Mutating a nanobody against a DUF6265 protein

The target is a DUF6265 domain-containing protein from the Telluria group: MRKQFLCGLVLASAGAIAHEAPIDKLTWLAGCWSHTGAEKGSVEMWTLPAGGTMLGVARTVKNGKTVEWEHTMIRETEPGIWAYVAKPSRQLEAAFPIKSIGEGEVIFENPQHDFPQRIIYKRDGADGIKARIEGVSKGKEKAFDYPMQRTQCPNGG

The starting nanobody is: QWQLVESGGGLVQAGGSLRLSCTASGFSNSDYQQAWYRQTAGNEREWVAFILPLGMTVYAKSVKGRFTISRDNAKNTVYLQMNSLKPEDTAVYYCATVNVDDGAKIRLHWGQGTPVTVSS

Predicted complex (target, then binder):
């Protein structure tokens, strides 16, 4: 299905510095990241913003096998609405609108999602980020932190 | 039941000011992105401004510096202060809240609209 964007969302990346799209504040997330303590082959990768999108992919390797993967797009899902849209390997697609975006931090939230309800990325120095998922599951608060360090992209790039 | 009720529209001369209000019921508007859109005859609705749950505001280029979106949590109300109005701002203004189902769909929940006419 083809989505149609409103003309009022012509916050073109080239023209309006004061009216930049929210993803233009997320250039610090772009690149390739290794999870602290994860088995070799585990990686998270993000493109720079282009064409109104940032593309992400993650892979988790354990005992020499891929056990989880996810592809993600941060994009405008409707005019004026920016969201983290994720498809994990064993779950249905889910969307998390931006709750907050600031200097070196972004919070995405879907209060209706089972778990997590919040997905958080925060810059951690020049070469680090921390991802966090949090929310309520079966009546209990849960949170998981995923500290990461910038790494060479796995294709030699 | 989620409801959004806009008010404050009317006729104003170019260069004038107007403040639109959008009062929410059935939910706390500070938990969700709130936005203003506008629609001129024969055109699709265009985004004007939004305020994120934690207070960051973003504006369309055509209104930045003239319009201010704000929220009063105690009144569950979002405002659009419109200054230095131009005839091009003539439109029906809609308040909207980002509504998300159990994980799959993001949709806007709309108010009924409030007309604004800016005469030259």
């Amino acid at each position: 299905m083809r989505k149609q964007f409103l003309c009022g969302l012509v916050l073109a990346s080239a023209g309006a510095i004061a009216h930049e799209a929210p993803i233009d504040k997320l250039t610090w997330l772009a690149g390739c990241w290794s999870h602290t303590g994860a088995e070799k082959g585990s990686v998270e990768m993000w493109t720079l913003p282009a064409g109104g999108t940032m593309l992400g992919v993650a892979r988790t390797v354990k005992n020499g096998k891929t056990v989880e993967w996810e592809h993600t797009m941060i994009r405008e899902t409707e005019p004026g609405i920016w969201a983290y849209v994720a498809k994990p390997s064993r779950q249905l697609e889910a969307a998390f609108p931006i709750k907050s975006i600031g200097e070196g931090e972004v919070i995405f939230e879907n209060p209706q999602h089972d778990f997590p309800q919040r997905i958080i990325y925060k810059r951690d120095g020049a070469d680090g980020i921390k991802a966090r998922i949090e929310g309520v599951s079966k009546g209990k608060e849960k949170a998981f932190d995923y500290p990461m360090q910038r790494t060479q992209c796995p294709n030699g790039g | 039941q989620w409801q959004l009720v806009e008010s404050g529209g009317g006729l104003v001369q170019a260069g004038g000011s107007l403040r639109l209000s959008c009062t929410a019921s059935g939910f706390s508007n500070s938990d969700y992105q709130q936005a203003w859109y506008r629609q001129t005859a024969g055109n699709e609705r265009e985004w004007v401004a939004f305020i994120l749950p934690l207070g960051m505001t973003v504006y369309a280029k055509s209104v930045k510096g003239r319009f201010t979106i704000s929220r009063d949590n105690a009144k569950n109300t979002v405002y659009l202060q419109m200054n230095s109005l131009k005839p091009e701002d003539t439109a029906v203004y809609y308040c909207a809240t980002v509504n998300v189902d159990d994980g799959a769909k993001i949709r806007l929940h709309w108010g009924q609209g409030t007309p604004v006419t800016v005469s030259s």

The target site spans strand residues including Ile81, Trp82, Pro97, Lys99, Ser100, Ile101 and Asn110, helical Pro22 and Lys25, and loops around Glu20, Gly80 and Gln112. Numbering is sequential along each chain, and all mutations are in the nanobody. Every structure here is modeled, and every outcome is a prediction drawn from the modeling. Each mutant is built on and compared with the baseline, the best design so far.

The starting nanobody has no reliable pose, so its contacts are unknown. What happens on changing leucine 54 to phenylalanine in CDR2?

Result: The mutation is computed to be unfavorable. The pose stays uncertain, leaving no contacts to explain why.

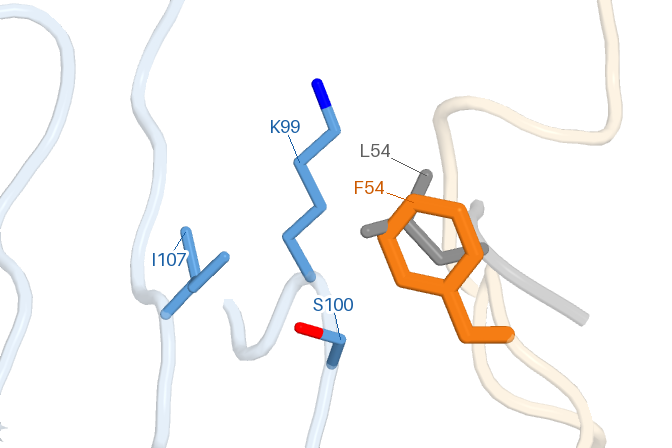
Leucine 54 to phenylalanine, with the old side chain gray, the new one orange, and target Lys99, Ser100 and Ile107 blue. Each close-up shows one of several predicted models, with close polar atoms joined by dashes; the description keeps to bonds found in a majority of the models.

What about asparagine 99 to tyrosine in CDR3, where contacts are likewise unknown?

Result: This is expected to enhance affinity greatly and becomes the baseline. The nanobody now has a defined pose, yet its Tyr99 makes no consistent target contact. The ring may help indirectly by organizing CDR3.

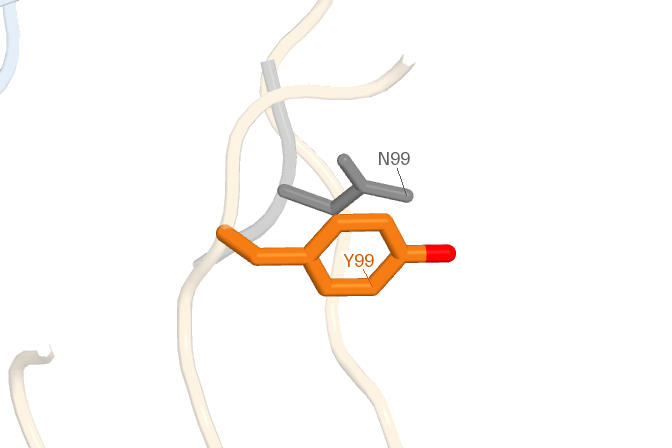
Asparagine 99 to tyrosine, with no target residue near enough to draw.

In CDR3, Val100 rests against target Pro97, Asn110, Pro111 and Gln112, while nanobody Asp102 grazes that glutamine. How do valine 100 to threonine and aspartate 102 to glutamate fare together?

Result: Predicted affinity is about the same, and the baseline stands. Thr100 keeps packing against target Pro97 and Asn110 and hydrogen-bonds to the latter, perhaps offsetting lost contacts with target Pro111, Gln112 and His19. Nanobody Glu102 remains peripheral.

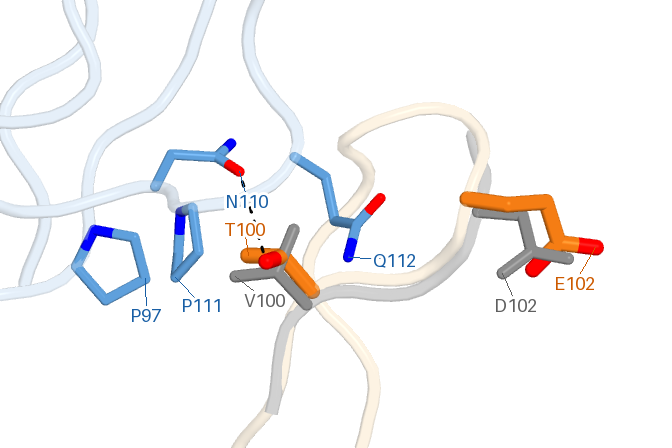
Valine 100 to threonine and aspartate 102 to glutamate, with target Pro97, Asn110, Pro111 and Gln112.

CDR2's Tyr59 hydrogen-bonds through its backbone to target Glu20. What does tyrosine 59 to leucine do?

Result: It is computed to be roughly neutral and is not kept. Leu59 has no stable contact, and neighbors lose contacts with target His19 and Glu20, suggesting that this edge contributes little.

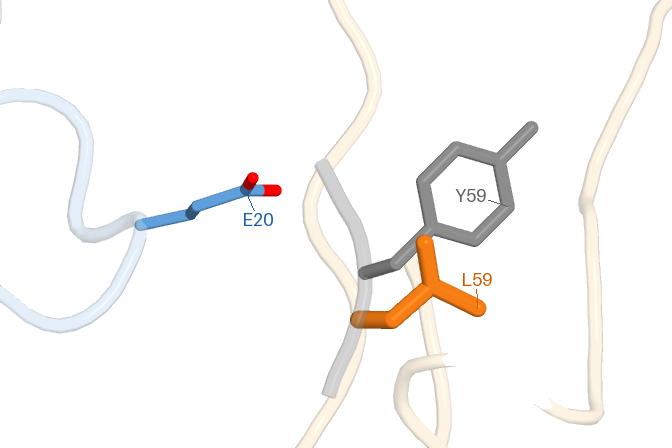
Tyrosine 59 to leucine, with target Glu20.

CDR2's Pro53 lies against target Lys99. What follows from proline 53 to glycine?

Result: The mutation is computed to be strongly unfavorable, and no reliable pose remains. Proline restrains the backbone whereas glycine frees it, so the loop may lose its shape.

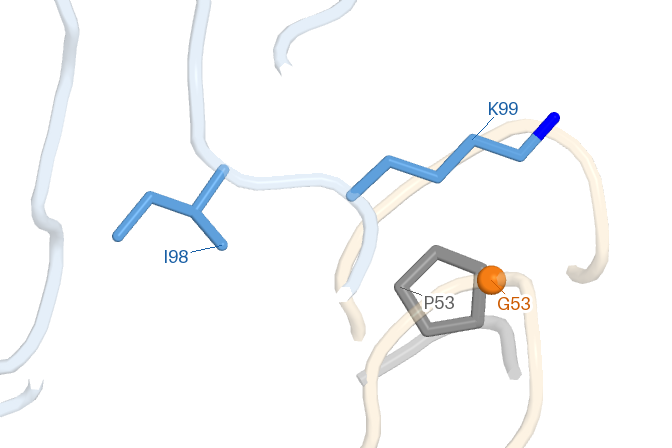
Proline 53 to glycine, with target Ile98 and Lys99.

Next door, nanobody Leu52 contacts target Ser100. How does leucine 52 to isoleucine compare?

Result: It is expected to reduce affinity sharply, and the pose becomes uncertain. The size is unchanged, but branching nearer the backbone may fit this loop poorly.

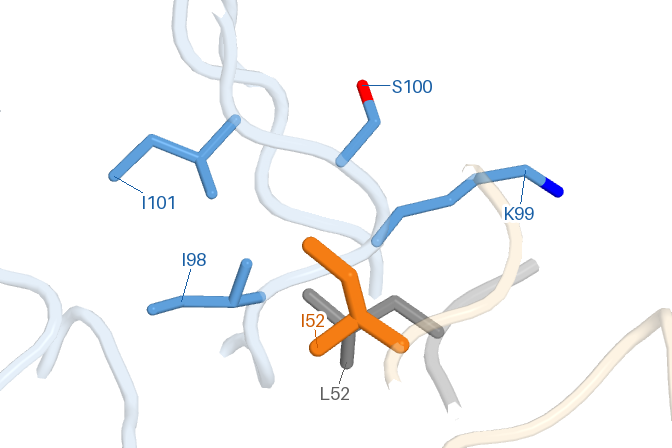
Leucine 52 to isoleucine, with target Ile98, Lys99, Ser100 and Ile101.

CDR3's Asp101 only brushes target Gln112. What is the effect of aspartate 101 to tyrosine?

Result: This is computed to be highly unfavorable. Tyr101 finds no steady partner, and the nanobody shifts, gaining contacts with target Ala95 and Lys99 while losing some with His19 and Glu20. The aspartate may support the loop's conformation.

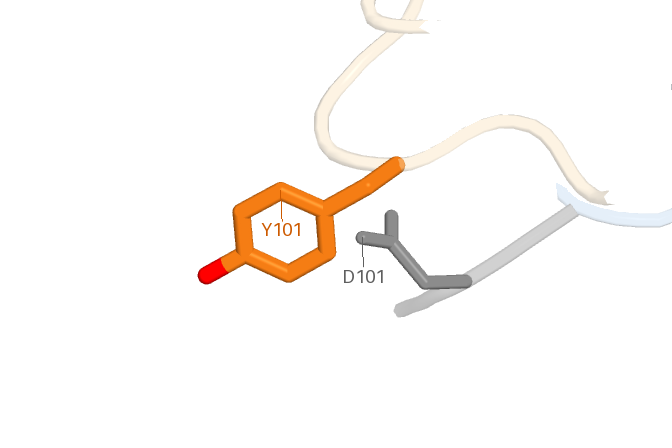
Aspartate 101 to tyrosine, with no target residue near enough to draw.

Back at nanobody Pro53, which meets target Lys99, what does proline 53 to leucine give?

Result: The mutation is expected to reduce affinity greatly, with no dependable pose. A hydrophobic side chain apparently cannot replace proline's ring.

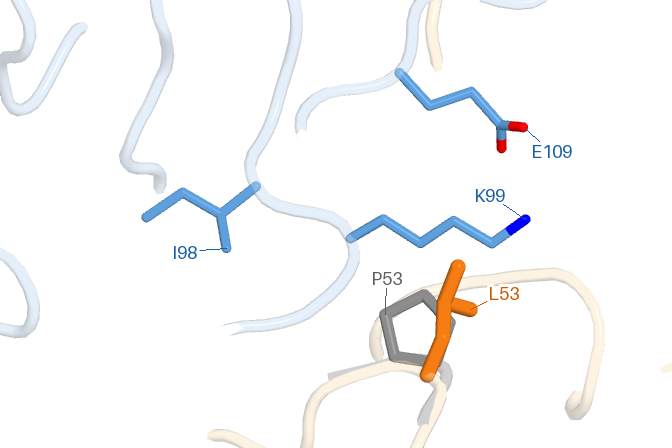
Proline 53 to leucine, overlaid on the earlier pose, with target Ile98, Lys99 and Glu109.

In the baseline, nanobody Leu54 sits against target Ser100. How does leucine 54 to asparagine fare?

Result: It is computed to be favorable and joins the baseline. Asn54 keeps that packing and hydrogen-bonds to the backbone of target Ile101. A small amide probably suits this exposed strand backbone better than a hydrocarbon does.

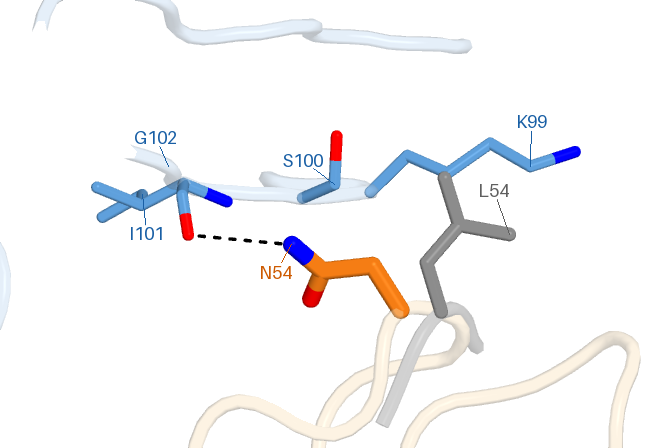
Leucine 54 to asparagine, with target Lys99, Ser100, Ile101 and Gly102.

CDR2's Val58 touches target Glu20 and Pro22. CDR3's Ala104 touches target Gln112, and its backbone hydrogen-bonds to target Asn110. What comes of valine 58 to isoleucine with alanine 104 to isoleucine?

Result: The pair is computed to be strongly unfavorable and leaves the pose unresolved. Added bulk could crowd either position, but the effects cannot be separated.

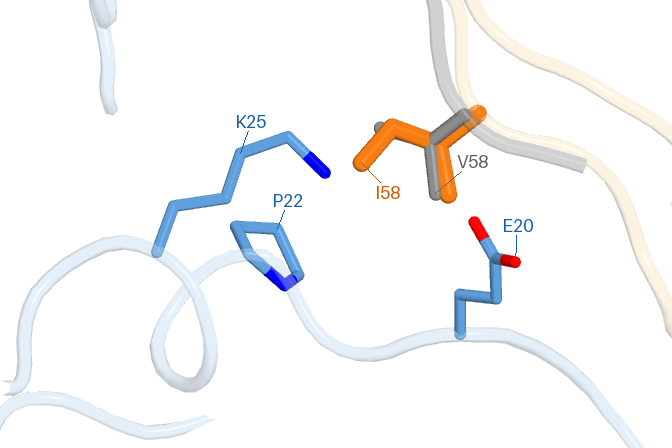
Valine 58 to isoleucine, with target Glu20, Pro22 and Lys25.

Nanobody Val100 covers the target patch around Pro97 and Pro111, and nanobody Asp101 skims target Gln112. What about valine 100 to histidine with aspartate 101 to asparagine?

Result: Together they are expected to reduce affinity greatly, and no clear pose emerges. The larger polar ring, the lost charge or both could be responsible.

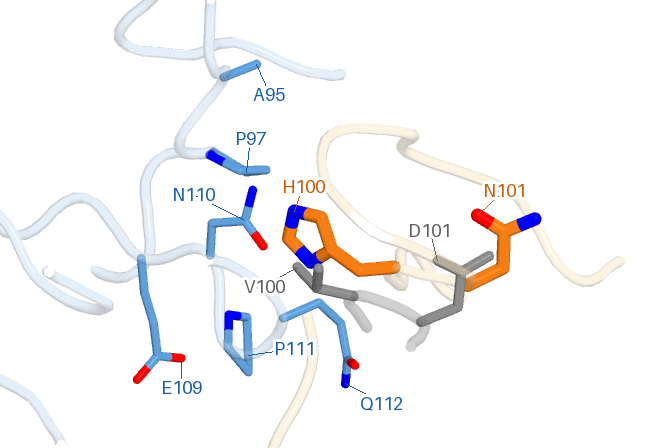
Valine 100 to histidine and aspartate 101 to asparagine, with target residues including Pro97, Asn110, Pro111 and Gln112.

Given nanobody Leu52's contact with target Ser100, what does leucine 52 to aspartate do?

Result: It is computed to be very unfavorable, without a reliable pose. Aspartate offers less packing surface, and partly burying its charge may be costly.

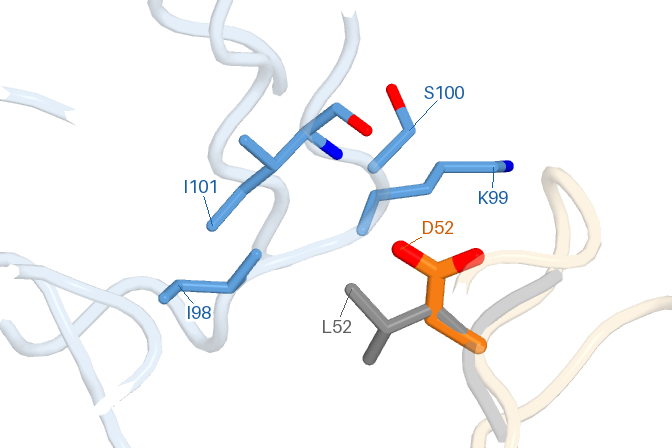
Leucine 52 to aspartate, overlaid on the earlier pose, with target Ile98, Lys99, Ser100 and Ile101.

Nanobody Pro53 contacts target Lys99, and nanobody Val58 contacts target Glu20 and Pro22. How do proline 53 to glutamate and valine 58 to tyrosine perform?

Result: They are expected to reduce affinity steeply, and the pose is uncertain. Losing proline may suffice, as in the single mutants, though the tyrosine could contribute.

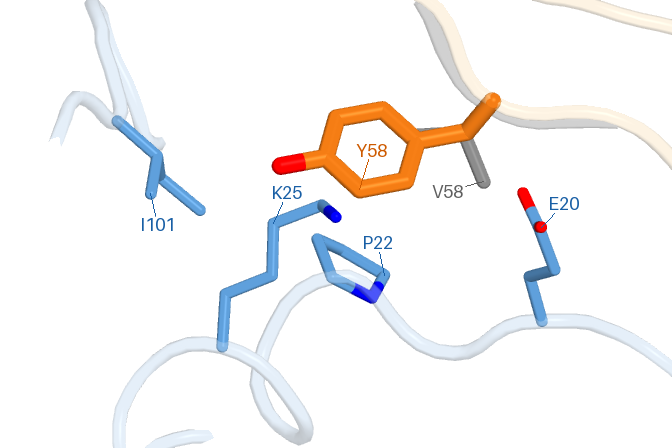
Valine 58 to tyrosine, overlaid on the earlier pose, with target Glu20, Pro22, Lys25 and Ile101.

Nanobody Tyr59 still bonds through its backbone to target Glu20. What follows from tyrosine 59 to phenylalanine?

Result: Expected affinity hardly changes, so tyrosine stays. The bond persists, suggesting that the hydroxyl is dispensable. Elsewhere, a hydrogen bond to target Lys99 appears while contacts with target Ala18 and His19 drop out.

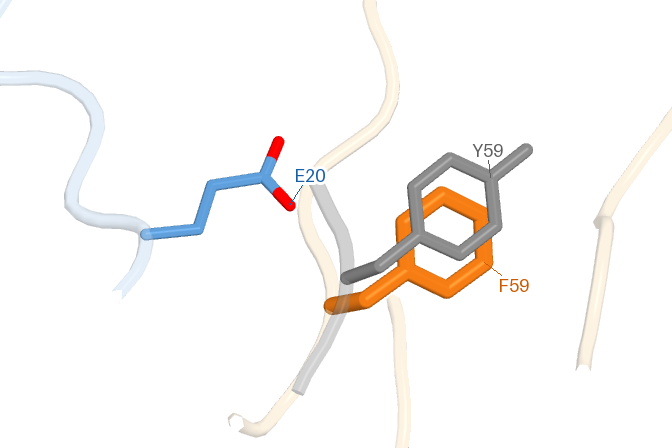
Tyrosine 59 to phenylalanine, with target Glu20.

In CDR3, Val100 meets target Pro97, Asn110, Pro111 and Gln112, while nanobody Leu108 leans on target Ile81. What happens with valine 100 to phenylalanine and leucine 108 to valine?

Result: This mutant is computed to be unfavorable. Phe100 loses target Gln112, and the shorter Val108 scarcely reaches target Ile81. Poorer packing at either spot could explain it.

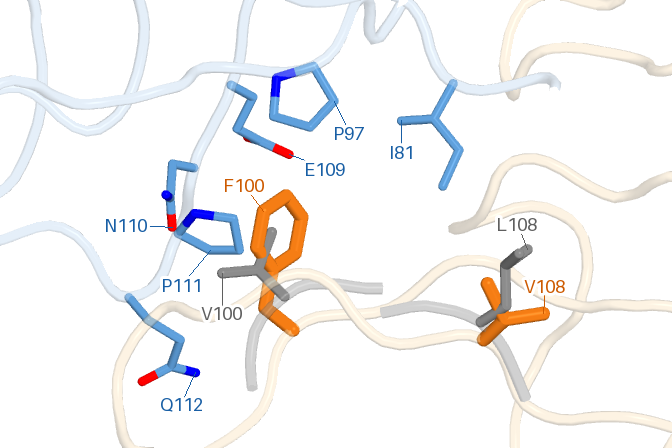
Valine 100 to phenylalanine and leucine 108 to valine, with target residues including Ile81, Pro97 and Gln112.

CDR2's Met56 lies against target Lys25 and Ile101, while nanobody Ala104 contacts target Asn110 and Gln112. What do methionine 56 to tyrosine and alanine 104 to serine give?

Result: The pair is expected to enhance affinity, and both enter the baseline. Tyr56 extends the packing to target Pro22. Ser104 hydrogen-bonds to target Asn110 through its side chain, replacing alanine's contacts. Nanobody Asn54 gains a bond to target Ser100, while some contacts with target His19 and Glu20 disappear. Broader packing and the new bonds may both help, but neither mutation is tested alone.

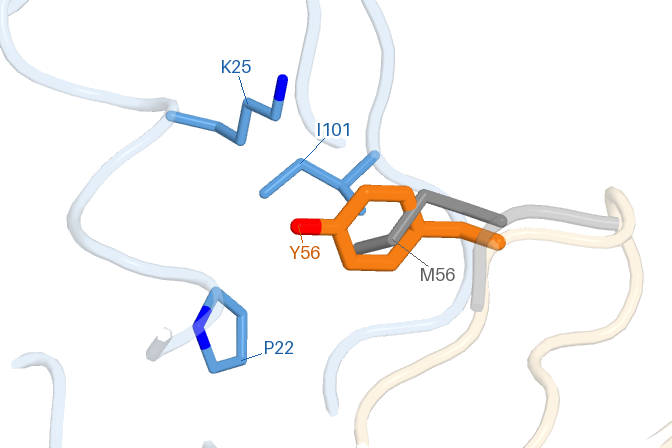
Methionine 56 to tyrosine, with target Pro22, Lys25 and Ile101.

CDR2's Phe50 presses on target Gly80 and Trp82, and CDR3's Leu108 on target Ile81. How do phenylalanine 50 to leucine and leucine 108 to isoleucine compare?

Result: They are computed to be strongly unfavorable. Ile108 still packs against target Ile81, but Leu50 loses target Trp82 and only grazes Gly80, as other contacts rearrange. The missing ring is a plausible cause, though it is not isolated.

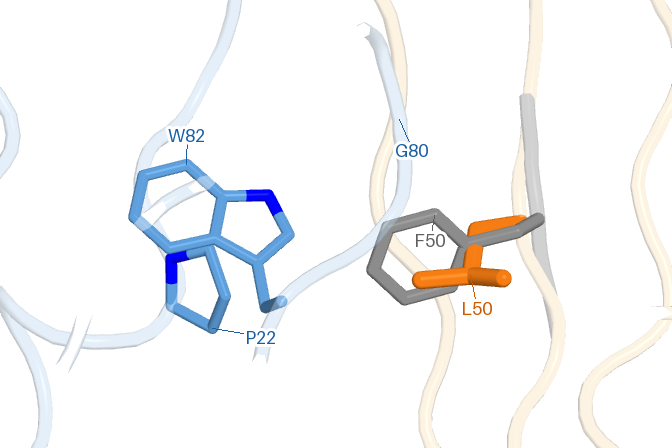
Phenylalanine 50 to leucine, with target Pro22, Gly80 and Trp82.

Nanobody Val58 now touches only target Pro22. What does valine 58 to glycine do?

Result: It is computed to be about neutral, and valine stays. Gly58 makes no lasting contact. Nanobody Phe50 trades target Trp82 for Pro22, and new packing on target Ile98 and Ala95 may also compensate.

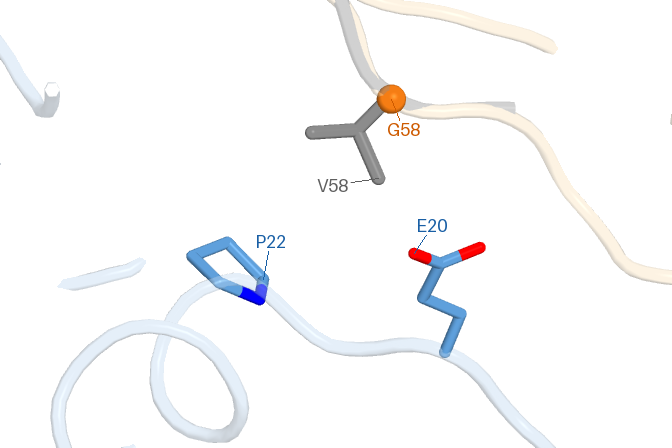
Valine 58 to glycine, with target Glu20 and Pro22.

The best design carries Asn54, Tyr56, Tyr99 and Ser104, has a confidently modeled interface, and is predicted to bind far better than the start: QWQLVESGGGLVQAGGSLRLSCTASGFSNSDYQQAWYRQTAGNEREWVAFILPNGYTVYAKSVKGRFTISRDNAKNTVYLQMNSLKPEDTAVYYCATVYVDDGSKIRLHWGQGTPVTVSS

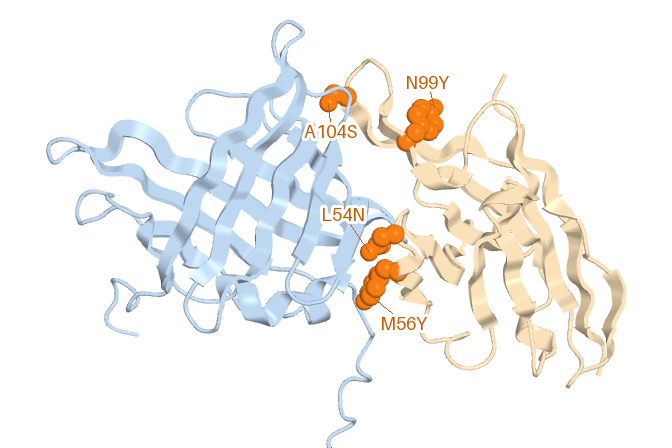
The final complex, with the target pale blue, the nanobody pale orange, and side chains that differ from the start as orange spheres.

Against this target, the predictions favor a CDR2 that combines shape with hydrogen bonding: Leu52 and Pro53 against target Lys99 and Ser100, and a small amide at 54 reaching the backbone of target Ile101. Paired mutations suggest aromatic rings at 50, against target Gly80 and Trp82, and at 56, against target Pro22, Lys25 and Ile101.

In CDR3, they favor Tyr99 and Asp101, although neither makes much direct contact. Less certainly, they favor a compact residue at 100 beside target Pro97, a small polar one at 104 for target Asn110, and a hydrophobe at 108 long enough to reach target Ile81.

Nanobody position 59 tolerates leucine or phenylalanine, and 58 tolerates glycine. The predictions argue against replacing the nanobody's Leu52 or Pro53 and against a bulky ring at 101. Added bulk at 58 or 100, or isoleucine at 104, also looks risky, though that evidence comes only from double mutants.